Q: The target is a VOC family protein from Microbacteriaceae: MSSVPYLFFDGRAREALTFYRGVFGGELELHTLEEFGRSDGSPEAIAHGALSGSVAIFAADEHGAELRMDGLVLALLGAADAVTTAAWFRRLADGGTVTDPLQERPWGDHDGQVMDRFGVRWLLGHSG

The starting binder is a nanobody, numbered sequentially along its chain: EVQLVESGGGVVQPGGSLRLSCAASGFTGSILDVYWYRQAAGIERELIASINFEGRTRYVDSVKGRFTISRDNSENTMYLQMNSLRAEDTGLYYCAAIILLIRPSGGVRAGPYWGQGTLVTVSS

Backbone model:
């Protein structure tokens, strides 16, 4: 079992999870406030959203939420083969900032870092 | 398979109390958000209380101060304590929950599940 990031946004959870499905693939479930009869936000806001598959991410909308990743990175090390990892890295970088290019290290593995368009910081890597 | 089963309904006099339970079973994982609804005859189902995974509760005005939602994560059981019951509280009470599932394959997903309801009758 591994941990799953649960990201909180102030109205952008659908946009973010849709983006991550485009990056990683998988199945996306979105449940709105309206679905549960909640009135503590926009009816289209996300009460709970889940991307499952190769990469799992949860997200929801909460009024006043501010996503900050200072001193935190989400790591996908050995989560896929080299070709897939490189594709994920490129897709995460679309609209974002590459902070350390995906590159071979002296010990033979590859890794890189990218901050995506939502401010989420990623470390991706693979062997050989 | 995931099941939510409500219990604790019954007949009670005005001013009385009941404690409803919602037991969740048939999964490996945890319960995230919990909702309680009531449905009176001829009326649309109404969300009356909720508690999220952080313990933050919300209530509609008609039950605030009288009803308390709570949960026991060790027993996968959710509760609705109903005090100072009134005739207008009569109806079918449902729980719903967002449940995190850990699949045998190691995959993780979360989605909503609904109970079938328990009847509460407040008779004068």
């Amino acid at each position: 079992m591994s941990s799953v990031p649960y990201l909180f946004f102030d109205g952008r959870a659908r946009e973010a999870l849709t983006f991550y499905r485009g990056v990683f693939g998988g199945e996306l479930e979105l449940h709105t406030l309206e679905e549960f009869g909640r009135s503590d936000g926009s009816p289209e806001a996300i009460a709970h959203g889940a991307l499952s598959g190769s990469v799992a991410i949860f997200a929801a909308d909460e009024h006043g939420a501010e996503l900050r990743m200072d001193g935190l990175v989400l790591a996908l090390l050995g989560a896929a083969d080299a070709v897939t990892t490189a594709a994920w890295f490129r897709r995460l970088a679309d609209g974002g900032t590459v902070t350390d290019p995906l590159q071979e290290r002296p010990w033979g593995d590859h890794d890189g870092q990218v901050m995506d368009r939502f401010g989420v910081r990623w470390l991706l890597g693979h062997s050989g | 398979e995931v099941q939510l089963v409500e219990s604790g309904g019954g007949v009670v006099q005005p001013g009385g109390s009941l404690r409803l339970s919602c037991a969740a079973s048939g999964f490996t994982g945890s319960i995230l958000d919990v909702y309680w609804y009531r449905q009176a005859a001829g009326i649309e189902r109404e969300l009356i209380a909720s508690i999220n995974f952080e313990g933050r509760t919300r209530y509609v005005d008609s039950v605030k101060g009288r009803f308390t939602i709570s949960r026991d994560n060790s027993e996968n059981t959710m509760y609705l304590q109903m005090n100072s019951l009134r005739a207008e509280d009569t109806g079918l009470y449902y729980c719903a929950a967002i449940i995190l599932l850990i699949r045998p394959s190691g995959g993780v997903r979360a989605g909503p599940y609904w109970g079938q309801g328990t009847l509460v009758t407040v008779s004068s």

A: All structures and binding effects discussed here are computed, not measured.

Q: Would you expect E54->R, in CDR2, to loosen the binder's hold on the target?

A: No, it is predicted to tighten it. The glutamate sits near target E62, pairing two negative charges. Arginine instead forms a salt bridge with E62 and rests against target F8. Elsewhere, binder F53 gains contact with target Y6, while binder R109 loses its salt bridge to target E29. Turning repulsion into attraction probably explains the gain, and the mutation is kept.

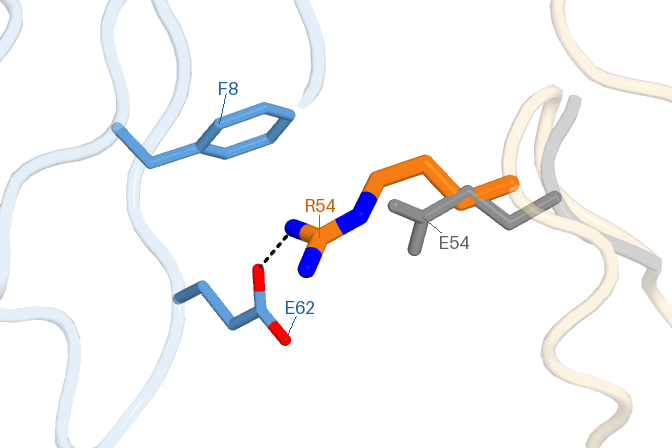
E54->R beside target F8 and E62, with the old side chain gray, the new one orange and target residues blue. Each close-up shows one of several predicted models, with close polar atoms joined by dashes; some don't hold up in repeat predictions, and the text doesn't count them.

Q: Does G29->H, in CDR1, make this a weaker binder?

A: Yes, it is predicted to be weaker than the best design so far. Neither residue touches the target consistently, so contacts don't explain the loss. Glycine stays.

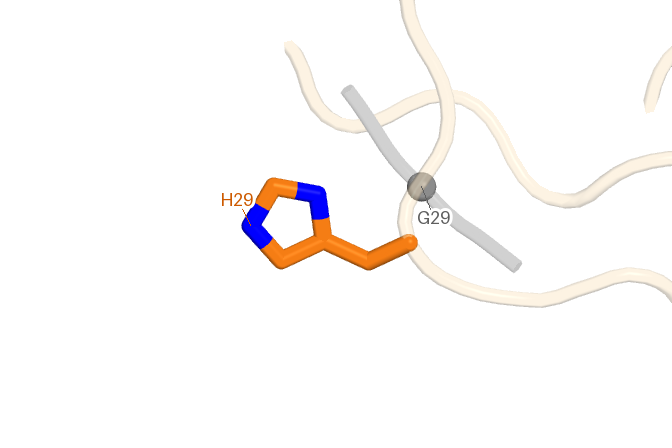
G29->H, with the old binder laid onto the new pose and no target residue close enough to draw.

Q: For binding, is the P112->L variant in CDR3 an upgrade or a downgrade?

A: A predicted downgrade. Proline lies against target H31 and F36, whereas with leucine the binder cannot be placed reliably. Proline's rigid ring may shape the loop to fit these aromatic residues, and it is retained.

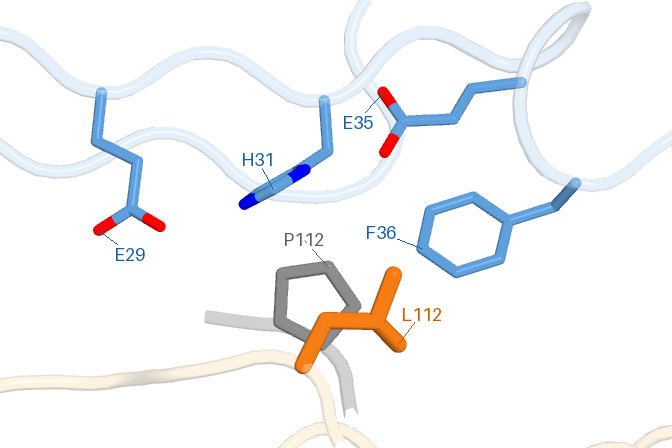
P112->L with target E29, H31, E35 and F36.

Q: How would binding shift if CDR2 took on F53->G?

A: It is expected to weaken. Phenylalanine meets the rings of target Y6 and F8, while glycine makes no lasting contact. Removing the side chain probably leaves this aromatic patch uncovered, so the mutation is dropped.

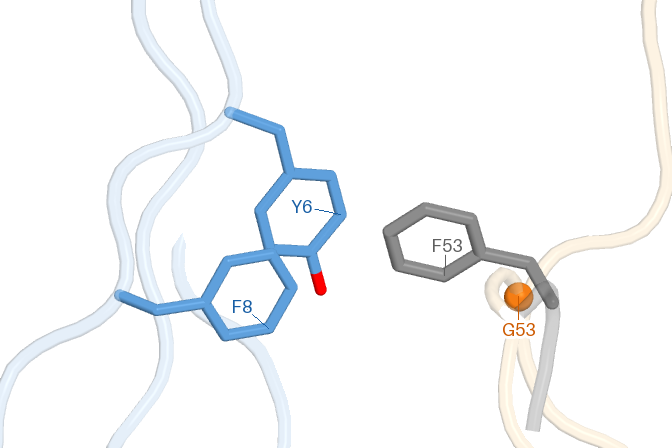
F53->G with target Y6 and F8.

Q: Would G29->M likely compromise the binder's hold?

A: Yes, and the predicted loss is large. Glycine has no stable target contact, yet methionine leaves the binding arrangement uncertain. Since histidine also does worse, CDR1 may need glycine's small size or backbone freedom here. G29 remains.

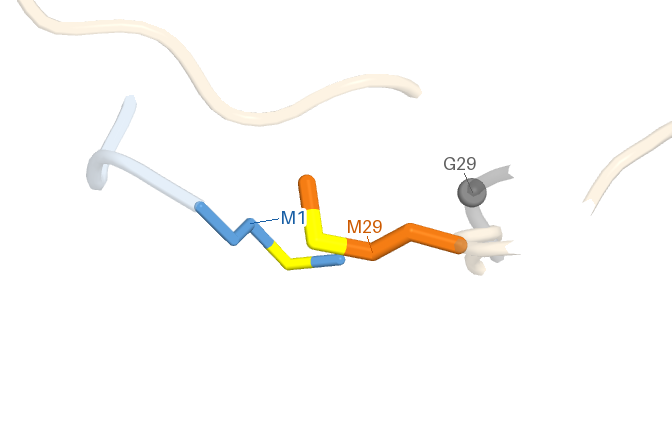
G29->M near target M1, with the variant laid onto the earlier design's pose.

Q: How would F53->R change the interaction with the target?

A: It is predicted to weaken it. Arginine preserves the contacts with target Y6 and F8, and adds hydrogen bonds to Y6 and the backbone of target A47. Those bonds may not repay the cost of drawing a charge out of water into an aromatic patch. The variant is set aside.

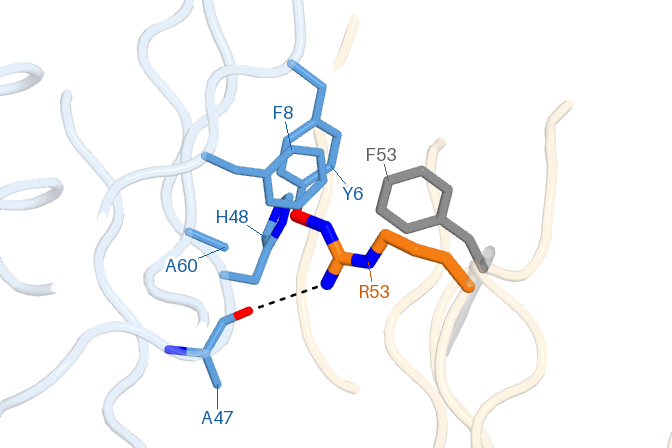
F53->R with target Y6, F8, A47, H48 and A60.

Q: Would you expect D33->Y, in CDR1, to loosen the hold?

A: Yes, the modelled hold loosens. Aspartate only grazes target A47, whereas tyrosine hydrogen-bonds to target Y6, and binder V108 gains contact with target V4. These added contacts don't account for the decline. D33 stays.

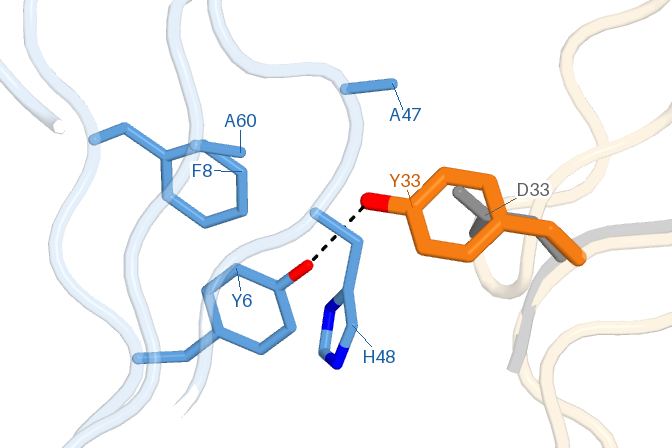
D33->Y with target Y6, F8, A47, H48 and A60.

Q: Does the neighbouring mutation L32->Y make the nanobody a weaker binder?

A: Yes, its computed binding is weaker. Leucine lightly brushes target Y6 and H48. Tyrosine settles against Y6, but binder F53 loses its own contact with that ring, suggesting that one contact displaces another. Leucine is retained.

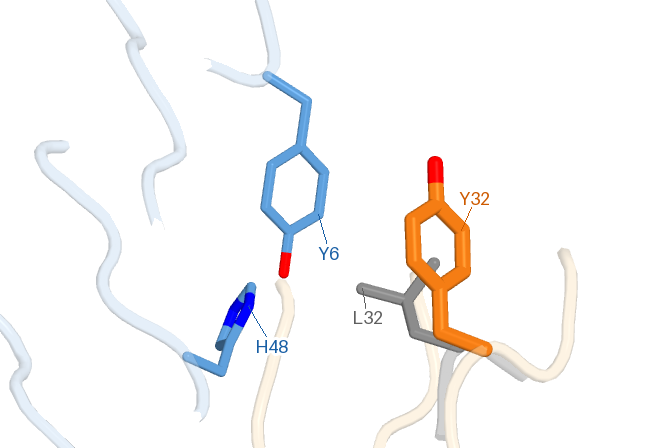
L32->Y with target Y6 and H48.

Q: Is the V108->L variant in CDR3 an upgrade or a downgrade for binding?

A: Neither; it is predicted to be a sideways move. Both side chains merely skim target V4, S52 and A56, so the extra carbon seems to add little. Binder R109 regains its salt bridge to target E29, while binder I102 loses contact with target M1. Valine stays.

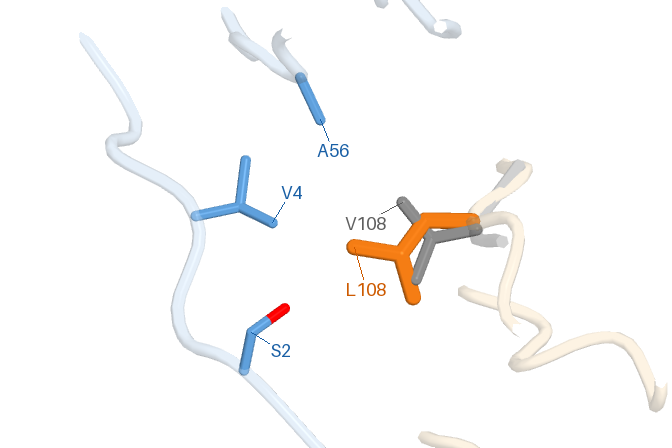
V108->L with target S2, V4 and A56.

Q: How would binding shift if CDR3 took on A110->H?

A: It is expected to strengthen. Alanine touches only target H48. Histidine fits against target E29, H48 and F58, hydrogen-bonds to H48 and makes a backbone hydrogen bond to E29. New hydrogen bonds also join binder G111 to target E29 and binder N52 to target E62, while binder I98 takes over from P112 against target H31. Histidine probably fills unused space while satisfying polar neighbours. It joins R54 in the best design so far.

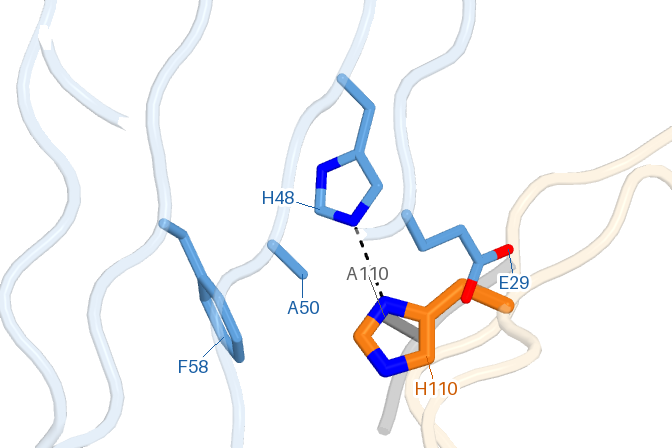
A110->H with target E29, H48, A50 and F58.

Q: Would I98->Y, also in CDR3, likely compromise the hold?

A: Yes, severely, according to the prediction. Isoleucine nestles among target H31, F36 and H48, and with tyrosine no dependable bound structure emerges. The larger ring may not fit that space, so I98 remains.

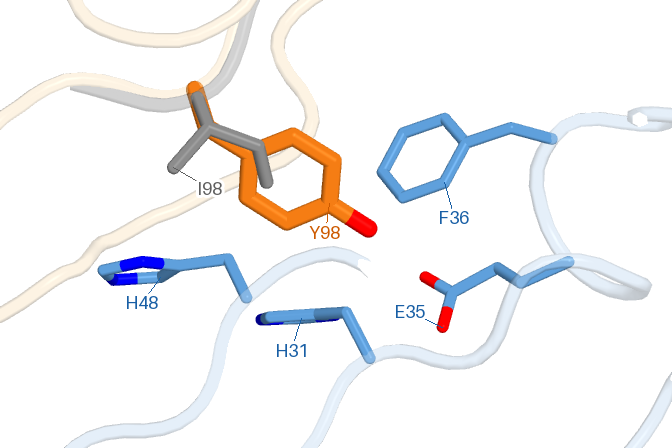
I98->Y with target H31, E35, F36 and H48, the variant laid onto the earlier design's pose.

Q: How would F53->V change the interaction?

A: It is predicted to strengthen it. Valine keeps the contacts with target Y6 and F8. Nearby, binder R56 gains close contact and a salt bridge with target E62, plus a hydrogen bond to the backbone of target H63. Unlike glycine or arginine, valine offers nonpolar cover, and its compactness may let CDR2 settle better. It is carried forward with R54 and H110.

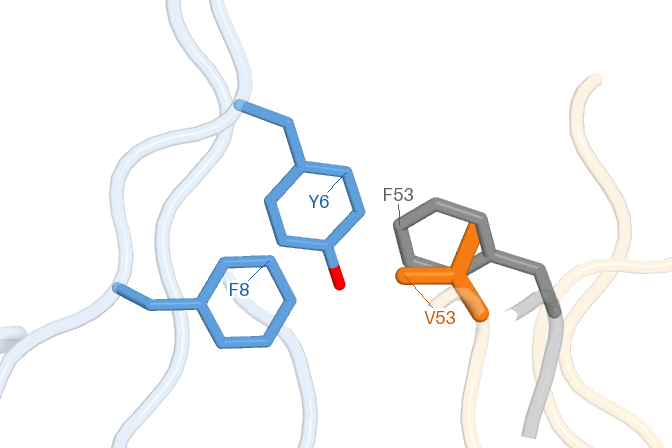
F53->V with target Y6 and F8.

Q: Would you expect R109->K, in CDR3, to loosen the hold?

A: No, the modelled hold is about the same. Both residues lean on target E29, and both are long and positively charged, which may make them interchangeable here. Arginine stays.

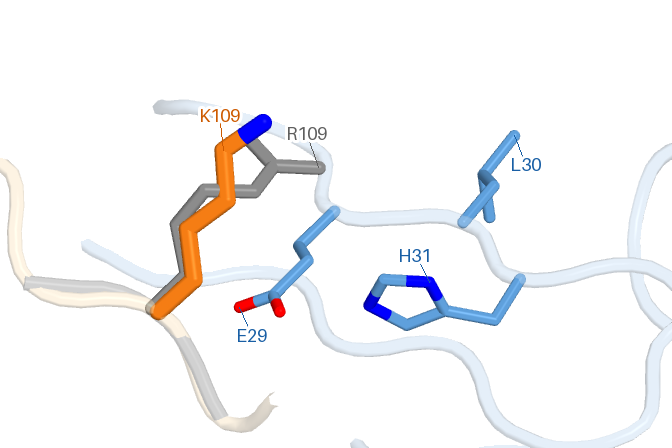
R109->K with target E29, L30 and H31.

Q: Does R56->K, in CDR2, make this a weaker binder?

A: No, predicted binding is essentially unchanged. Lysine still touches target E62 but lacks the salt bridge and the hydrogen bond to target H63's backbone. Binder P112 also loses contact with target E35. These interactions appear dispensable, which cautions against crediting R56's bonds for the gain with V53. The mutation is not adopted.

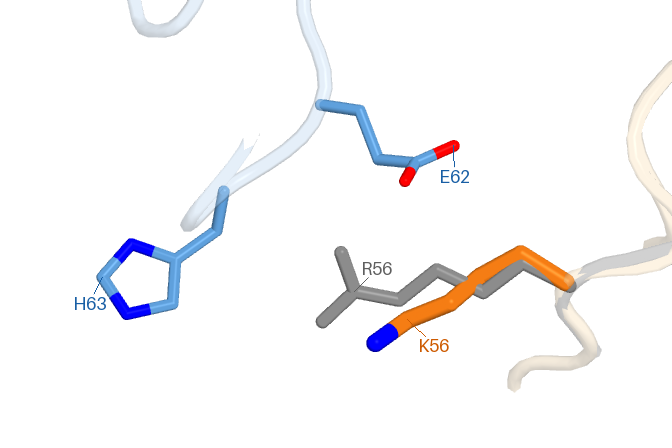
R56->K with target E62 and H63.

Q: For binding, is the R54->F variant an upgrade or a downgrade?

A: A large predicted downgrade. Phenylalanine still meets target F8 but cannot form the salt bridge to target E62. Binder R58 picks up a bridge to E62, yet binder V53 loses contact with target Y6, and hydrogen bonds vanish from binder Y35 to target R38 and from binder R56 to target H63's backbone. With arginine outperforming both glutamate and phenylalanine, positive charge here seems important. R54 stays.

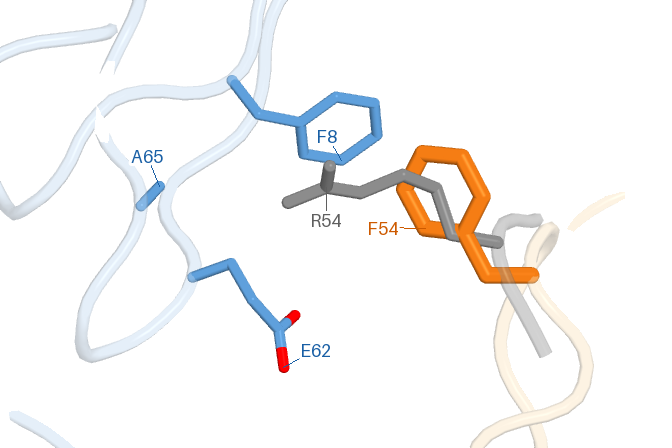
R54->F with target F8, E62 and A65.

Q: Which design is best overall?

A: The one combining E54->R, A110->H and F53->V. It is predicted to bind far better than the starting nanobody, with moderate confidence in its modelled interface. Its sequence is: EVQLVESGGGVVQPGGSLRLSCAASGFTGSILDVYWYRQAAGIERELIASINVRGRTRYVDSVKGRFTISRDNSENTMYLQMNSLRAEDTGLYYCAAIILLIRPSGGVRHGPYWGQGTLVTVSS

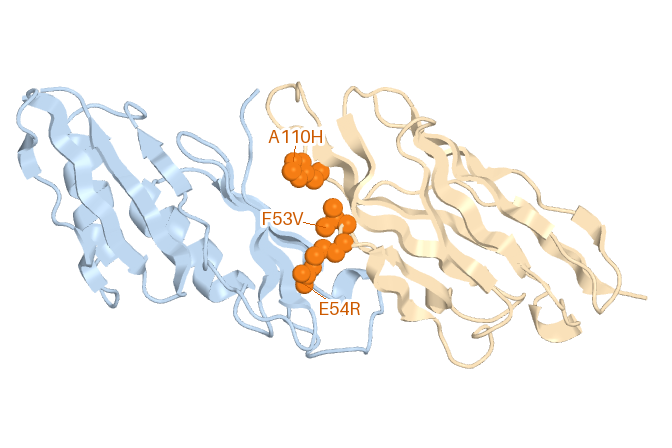
The final complex, with the target pale blue, the binder pale orange and side chains that differ from the start as orange spheres.

Q: What does this target want from a binder?

A: In CDR2, the predictions favor arginine at 54, reaching target E62 and F8, and a compact hydrophobic residue at 53 against target Y6 and F8. In CDR3, they favor histidine at 110 for packing and hydrogen bonding around target E29, H48 and F58, with isoleucine at 98 and proline at 112 beside target F36.

Other modelled contacts, untested by mutation, complete the interface. Binder Y35, Y37 and L47 cover target F36 and R38, binder R58 pairs with target D40, and binder L100 and I102 meet target F58 and M1, respectively.

Conservative swaps at binder 56, 108 and 109 make little predicted difference. The predictions disfavor replacing G29, putting tyrosine at 32, 33 or 98, glycine or arginine at 53, or leucine at 112, and giving up the positive charge at 54.